# A nanobody interface on a bacterial nucleotidyltransferase

## The target surface

The nanobody covers a patch of a bacterial nucleotidyltransferase formed by helices and adjoining loops, where aromatic and polar side chains lie among charged ones. All structures and outcomes here are computed predictions, and real binding may differ.

Target sequence: MKKYENYVSALNSLRKAPEQDLGNDFIQSGIIDKFGLQFELGWKLFKALLAYEGDPVSASGSPRDVLKTAFQYYDFMDESLWLRMLRDRNDSAHIYDEERARRLVDAIIADYIPEFERANQGLVARYGEALND

Starting nanobody: EVQVVESGGGLVQPGGSLRLSCAASGFSISSSDIMLGWYRQAPGNQHERVAIIYRNGRLAYPDSVKGRFTISRDNAKNTGYLQMNSLKSEDTAVYYCAAINTRRGGEDYWGQGTQVTVSS

Modelled complex:
Amino acid sequence: MKKYENYVSALNSLRKAPEQDLGNDFIQSGIIDKFGLQFELGWKLFKALLAYEGDPVSASGSPRDVLKTAFQYYDFMDESLWLRMLRDRNDSAHIYDEERARRLVDAIIADYIPEFERANQGLVARYGEALND
Amino acid sequence: EVQVVESGGGLVQPGGSLRLSCAASGFSISSSDIMLGWYRQAPGNQHERVAIIYRNGRLAYPDSVKGRFTISRDNAKNTGYLQMNSLKSEDTAVYYCAAINTRRGGEDYWGQGTQVTVSS
């Protein structure tokens, strides 16, 4: 599944964030951009998998609707954390100061990357080889 | 043995009603990890979900059946139901009950299907 391959490929890059020079503002911006991509790939992957499940939410263009319904199918998801990520992705275009950027980078490393990893593990457990079709 | 078994299908005139049953065995239909859904498939079409009870108890229906179909369950009888009212010819399909397991590594349980035919 191309969407799953893209999700994993992006996550392979994003998970290196704790190894980077986090005081560097170009690195902070890069991590934030990689997070935004990872989040976009994640909710669109859920959308495609919910289409596979036959759920009509798959016709929605709303990431909020998709995430709330995905949580009904996937007990490995932390719904509040995914909704926080949605808010942070939407707000990231308006980050003009270093303190706000650093707080987002800290949340990405402490909370969001582990959630993306749990989602990967949970989807593999639920769908297995169907993810590779 | 874990399974769901549908019953209640048949031939009905347009405007009529049917109630489908989904008898579960080997697991509890009331488990917080189980969502109950009804699906249908007409020849040449992909399957369509026509009703679901989500884990939080919320019910959902597509616009094609909203207001006409009602999903429910009787936890004491370990049985789910689909009440279908105001049936139309386009409702003709094989109807499947599914117990969707939301637990990590859990399997979904699908019934064999029951035919519903809406015809004059």
């Amino acid at each position: 599944m191309k969407k799953y391959e893209n999700y994993v490929s992006a996550l392979n890059s994003l998970r290196k964030a704790p190894e980077q020079d986090l005081g560097n503002d170009f690195i902070q911006s890069g991590i934030i951009d990689k997070f935004g991509l990872q989040f976009e790939l994640g909710w669109k992957l859920f959308k495609a998998l919910l289409a596979y499940e036959g759920d009509p939410v798959s016709a929605s263009g709303s990431p909020r609707d998709v995430l709330k319904t995905a949580f009904q199918y996937y007990d490995f998801m932390d719904e509040s954390l995914w909704l926080r990520m949605l808010r942070d992705r939407n707000d990231s275009a308006h980050i003009y100061d270093e303190e706000r950027a650093r707080r987002l980078v800290d949340a990405i490393i402490a909370d969001y990357i582990p959630e993306f990893e749990r989602a990967n593990q949970g989807l593999v457990a639920r769908y297995g080889e169907a993810l590779n079709d | 043995e874990v399974q769901v078994v549908e019953s209640g299908g048949g031939l009905v005139q347009p405007g009529g009603s049917l109630r489908l049953s989904c008898a579960a065995s080997g697991f509890s239909i009331s488990s917080s990890d189980i969502m109950l859904g009804w699906y249908r498939q007409a020849p040449g079409n992909q399957h369509e979900r026509v009703a679901i009870i989500y884990r939080n108890g919320r019910l959902a229906y597509p616009d094609s059946v909203k207001g006409r179909f009602t999903i429910s369950r009787d936890n004491a009888k370990n049985t789910g139901y689909l009440q279908m009212n105001s049936l139309k010819s386009e409702d003709t399909a094989v109807y499947y009950c599914a117990a969707i397991n939301t637990r990590r590594g859990g399997e979904d349980y699908w019934g064999q299907g029951t035919q519903v035919t809406v015809s004059s």

Numbering is sequential along each chain and follows no antibody scheme. Residues belong to the nanobody unless assigned to the target.

In the starting design, the three complementarity-determining regions (CDRs) converge on target Gln72 and Tyr73, while framework Arg49 forms a salt bridge with target Asp55. Each variant is built from and compared with the current lead, initially this design.

## Contacts around target Gln72, Tyr73 and Asp75

The first variant combines Tyr54Lys in CDR2 with Arg103Ser and Asp108Glu in CDR3, and ranks worse. In the lead, Tyr54 hydrogen-bonds to target Asp55 and rests against target Thr69 and Gln72, Arg103 grazes target Asp75, and Asp108 pairs with target Arg126. The variant cannot be placed reliably on the target. Losing the aromatic ring is a plausible cause, but the mutations are not separated.

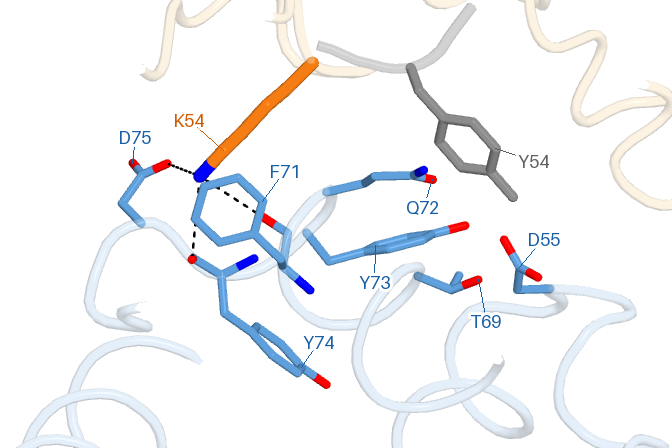
Tyr54Lys near target Asp55, Thr69 and Gln72, with the old side chain in gray, the new in orange and target residues in blue. In every panel, a dashed line is a polar contact in that particular model; the description keeps to bonds found in a majority of the models.

Asp33His, in CDR1, leaves the ranking essentially unchanged. It removes a negative charge near target Asp75, but the histidine finds no stable partner, and Ile100 loses its packing against target Tyr73. These effects may cancel, and the mutation is not kept.

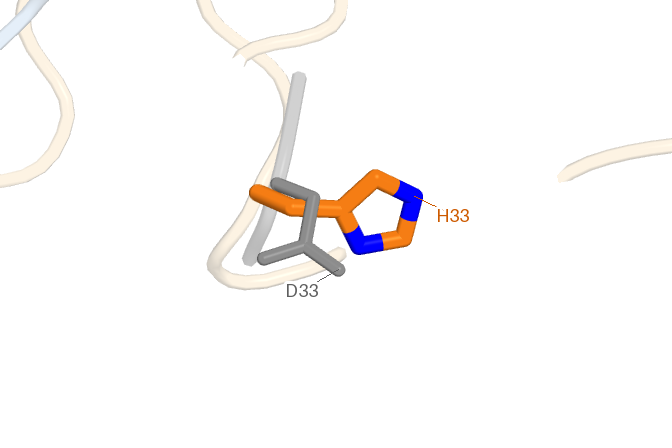
Asp33His, with no target residue near enough to be shown.

Thr102Lys with Arg103Ser, both in CDR3, is predicted to impair binding. Thr102 originally lies against target Tyr73 and Arg103 brushes target Asp75, whereas the variant has no dependable binding orientation. A long, charged lysine may fit poorly where the compact threonine sits.

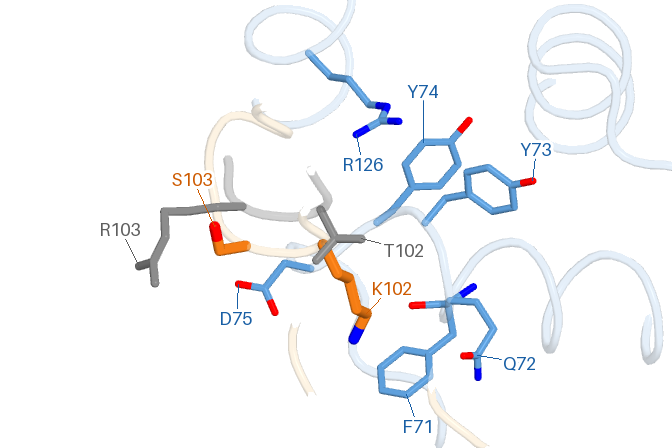
Thr102Lys and Arg103Ser beside target Tyr73, Asp75 and Arg126.

With Arg55Lys in CDR2 and Asn101Arg in CDR3, the modelled interface improves. Like the arginine, Lys55 hydrogen-bonds to the backbone of target Phe71 and, through its own backbone, to target Gln72, but its packing shifts from target Asp75 to those two residues. Arg101 preserves a backbone hydrogen bond to target Arg126, and Asp33 no longer sits close to the like charge of target Asp75. Either mutation could be responsible, and both enter the current lead.

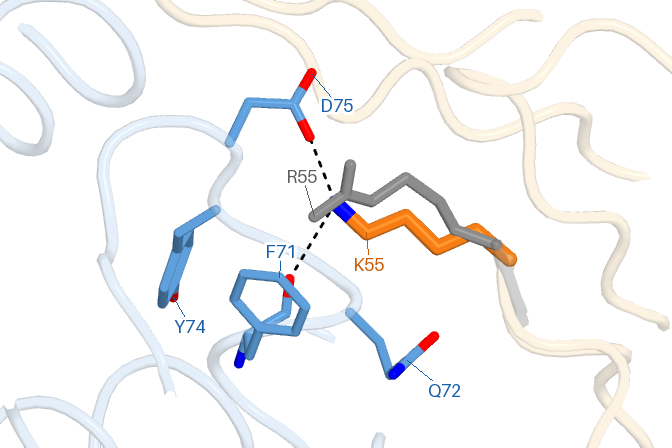
Arg55Lys beside target Phe71, Gln72 and Asp75.

Ser28Thr and Asp33His in CDR1, together with Glu107Tyr in CDR3, are expected to enhance affinity. Positions 28 and 107 make no lasting target contact before or after, but His33 now hydrogen-bonds to target Asp75, whose carboxylate suits a donor. Since Asp33His alone was neutral earlier, any benefit from it probably depends on the other changes. All three mutations are carried forward.

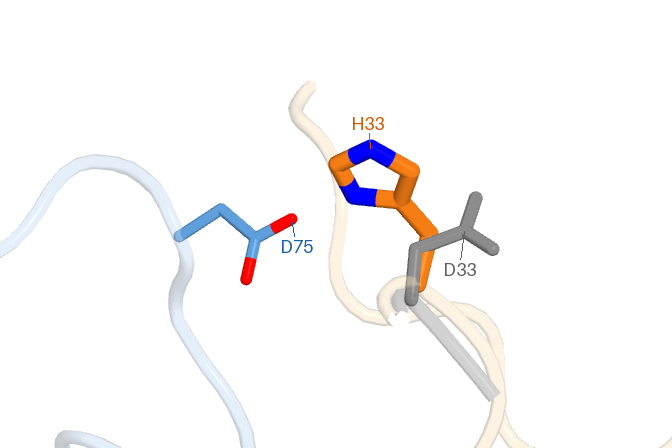
Asp33His and target Asp75.

## CDR2 and CDR3 along the target helices

Gly57Asp, in CDR2, ranks worse. Neither residue engages the target consistently, so the contacts do not explain the result. Glycine may allow a loop shape that aspartate disfavors.

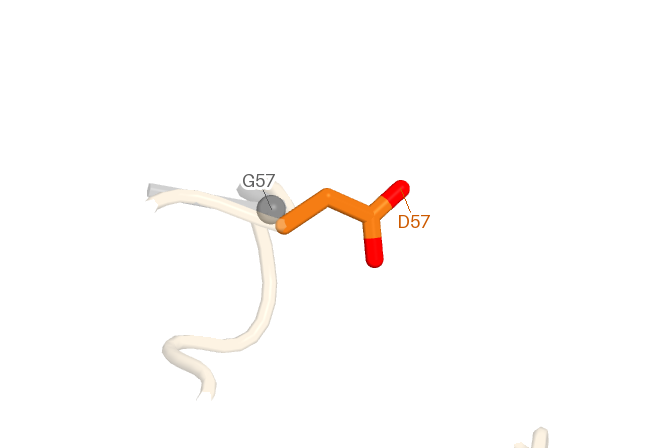
Gly57Asp, with no target residue within drawing distance.

Tyr54Arg in CDR2, with Ile100Leu and Gly106Thr in CDR3, is predicted to impair binding severely. In the lead, Tyr54 spans target Asp55, Thr69 and Gln72, Ile100 meets target Tyr73, and Gly106 skims target Arg126. No reliable arrangement emerges for the variant. Arginine could in principle pair with target Asp55, but may be a poor substitute for the ring's flat packing surface.

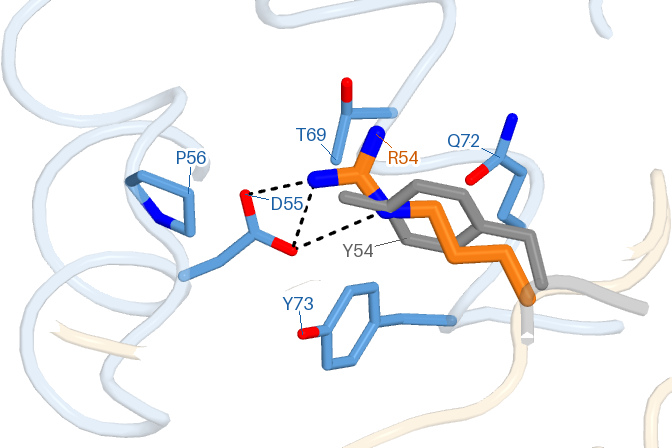
Tyr54Arg among target Asp55, Thr69, Gln72 and Tyr73.

When Tyr54Asn accompanies the CDR3 mutations Thr102Arg and Arg104Lys, the modelled interface deteriorates sharply. In the current lead, Thr102 supplements its packing against target Tyr73 with hydrogen bonds to target Asp75, including a backbone-to-backbone link, while Arg104 only brushes target Gln121, Gly122 and Ala125. The variant's position is uncertain, but replacing the well-connected Tyr54 and Thr102 seems likelier to matter than the conservative change at 104.

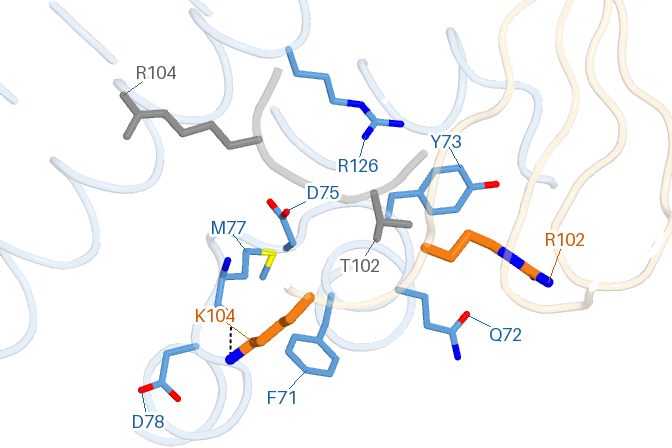
Thr102Arg and Arg104Lys with target Tyr73, Asp75 and Arg126.

A variant confined to CDR3, with Thr102His, Arg103Met and Asp108Thr, ranks far worse. It alters the threonine that links target Tyr73 and Asp75, the arginine whose backbone now bonds to target Asp75, and the acid that pairs with target Arg126. Its new contacts cannot be read with assurance. Added bulk at 102 and lost charge at 108 may both contribute.

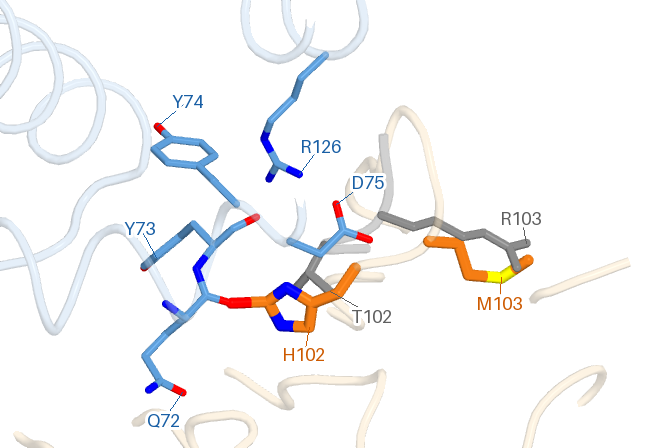
Thr102His and Arg103Met near target Tyr73, Tyr74 and Asp75.

Gly105Ile alone, in CDR3, is expected to reduce affinity greatly. The glycine makes only glancing contact with target Ala125 and Arg126, yet its replacement leaves no well-defined complex. This suggests that the loop needs glycine's small size or backbone freedom, neither of which a branched isoleucine offers.

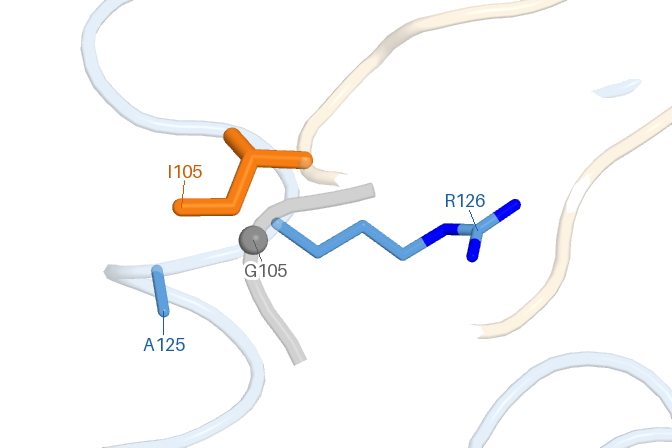
Gly105Ile next to target Ala125 and Arg126.

## The center of the patch and its margins

His33Asn, Arg58Tyr and Arg103Lys, one in each CDR, together rank far worse. In the lead, His33 and the Arg103 backbone hydrogen-bond to target Asp75, and Arg58 just reaches target Thr69. Asparagine and lysine could in principle preserve such bonds, yet the variant has no trustworthy placement, and the cause remains unclear.

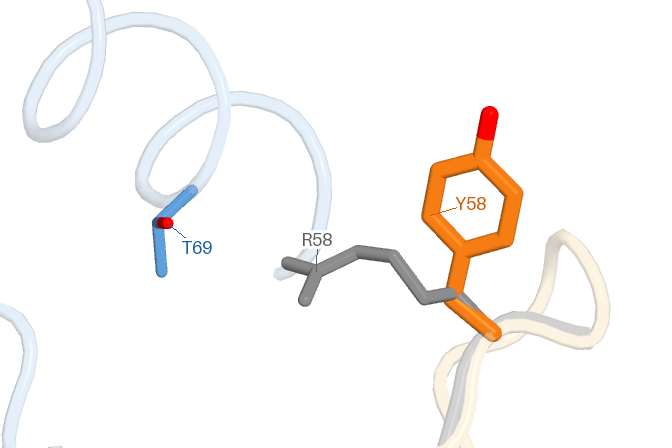
Arg58Tyr near target Thr69, with the variant superimposed on the earlier design's pose.

The combination of Ile52Met and Arg58Ile in CDR2 with Gly105Asp is predicted to impair binding strongly. The original residues only skirt the target, at its Tyr73, Thr69, and Ala125 and Arg126 respectively, and the variant settles into no convincing orientation. The result agrees with a need for glycine at 105, although the CDR2 changes may contribute.

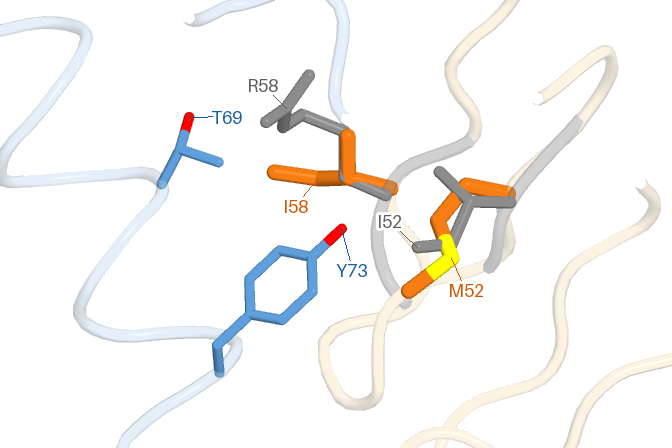
Arg58Ile and Ile52Met near target Thr69 and Tyr73, overlaid on the earlier design's pose.

With Lys55Pro and Leu59Lys in CDR2 and Gly106Ser in CDR3, the modelled interface deteriorates markedly. In the lead, Lys55 now adds a salt bridge with target Asp75 to its contacts with target Phe71 and Gln72. Leu59 has no steady partner, and Gly106 lightly meets target Arg126. The new geometry is unresolved, but proline lacks both a positive charge and a backbone amide hydrogen, making it a reasonable suspect.

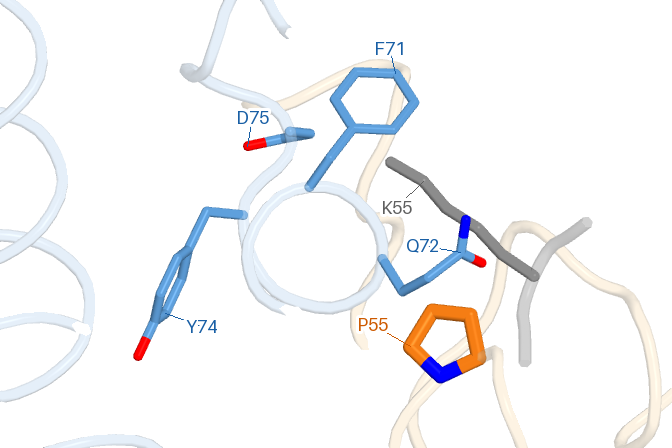
Lys55Pro beside target Phe71, Gln72 and Asp75.

Pairing His33Lys with Ile100Met is expected to reduce affinity substantially. The mutations replace a hydrogen-bonding partner of target Asp75 and a branched side chain against target Tyr73, and no dependable complex results. A positive charge near the target's acid is apparently not enough in this combination.

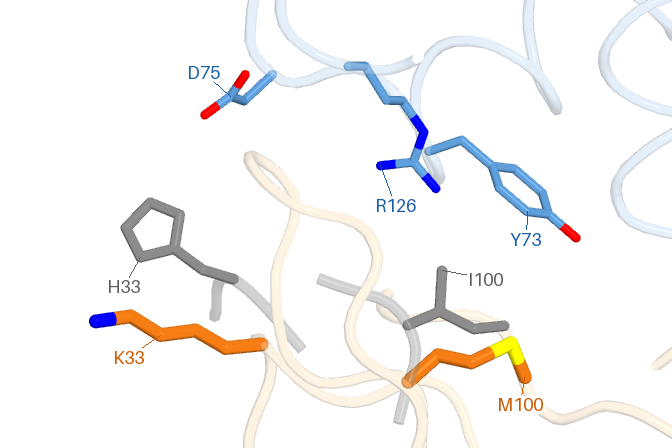
Ile100Met and His33Lys with target Tyr73, Asp75 and Arg126.

The variant bearing His33Asp, Lys55Pro and Thr102Val ranks far worse. All three original residues bond to target Asp75. The mutations restore a like charge, remove a complementary one and exchange a hydroxyl for a methyl group. Although the variant cannot be positioned reliably, this chemistry suggests that the target's acid is left short of partners.

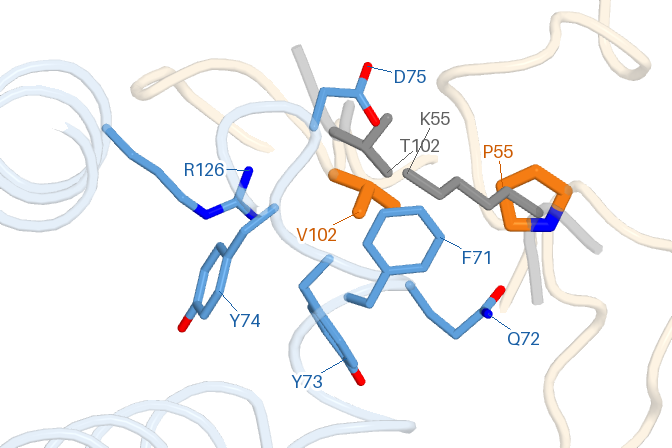
Thr102Val and Lys55Pro near target Phe71, Gln72, Tyr73 and Asp75, superimposed on the earlier design's pose.

Asp108Trp alone, in CDR3, is predicted to impair binding severely. The aspartate lies near the like charge of target Glu53 but forms a salt bridge with target Arg126, whereas the tryptophan variant has no clear binding mode. Loss of the bridge, added bulk or both apparently outweigh any relief of repulsion. Size may matter as well as charge, since glutamate also appeared in a poorer variant, albeit with other mutations.

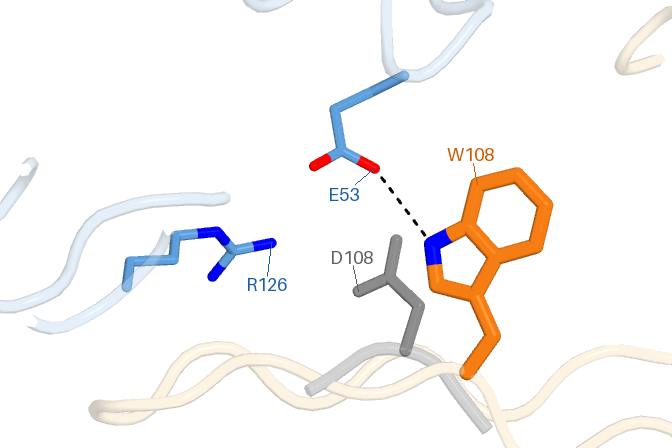
Asp108Trp with target Glu53 and Arg126.

Met35Leu in CDR1 with Thr102Leu in CDR3 ranks far worse. In the lead, Met35 lies across target Gln72 and Tyr73, and Thr102 joins target Tyr73 and Asp75. The variant's contacts are indeterminate. Leucine lacks both methionine's flexibility and threonine's hydroxyl, so hydrophobic character alone may not satisfy this surface.

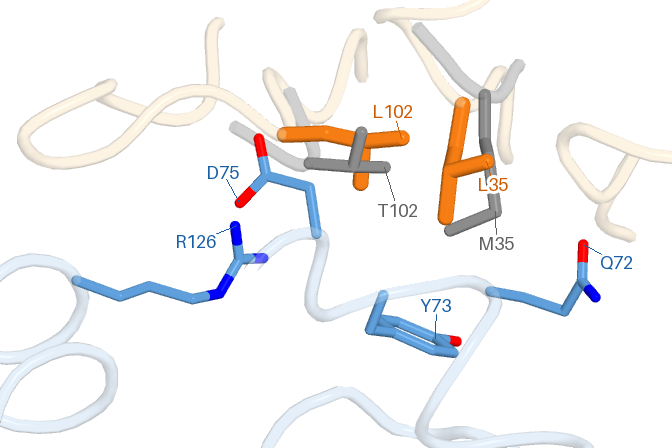
Thr102Leu and Met35Leu around target Gln72, Tyr73 and Asp75.

Ala60Asp alone, in CDR2, is expected to enhance affinity greatly. Alanine has no stable target contact, and aspartate merely grazes target Pro56, which does not explain so large a gain. An indirect effect on loop shape or electrostatics is possible. The mutation is retained.

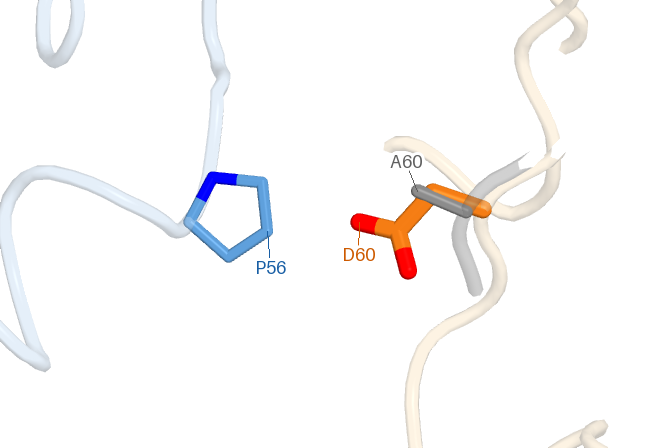
Ala60Asp beside target Pro56.

## The assembled interface

The best design carries Ser28Thr, Asp33His, Arg55Lys, Ala60Asp, Asn101Arg and Glu107Tyr. It ranks far better than the starting nanobody, and its interface is predicted with confidence.

Final nanobody: EVQVVESGGGLVQPGGSLRLSCAASGFTISSSHIMLGWYRQAPGNQHERVAIIYKNGRLDYPDSVKGRFTISRDNAKNTGYLQMNSLKSEDTAVYYCAAIRTRRGGYDYWGQGTQVTVSS

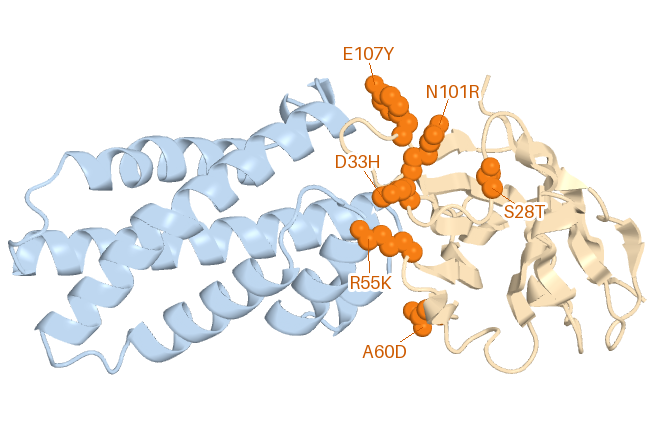
The final complex, with the target in pale blue, the nanobody in pale orange and side chains that differ from the start as orange spheres.

The predictions favor a binder that covers target Gln72 and Tyr73 with a flexible Met35, an aromatic Tyr54, a polar Asn56 and a branched Ile100. They favor surrounding target Asp75 with hydrogen-bond donors and positive charge, supplied by His33, Lys55 and a compact Thr102. Salt bridges flank this center, from Arg49 to target Asp55 and from Asp108 to target Arg126, which also bonds to the backbones of Arg101 and Gly106. Aspartate is preferred at position 60 despite its slight contact.

Single mutations argue against aspartate in place of Gly57, isoleucine in place of Gly105 and tryptophan in place of Asp108. With less certainty, because the evidence comes from combined mutations, the predictions also disfavor proline at 55 and the replacement of Tyr54 or Thr102.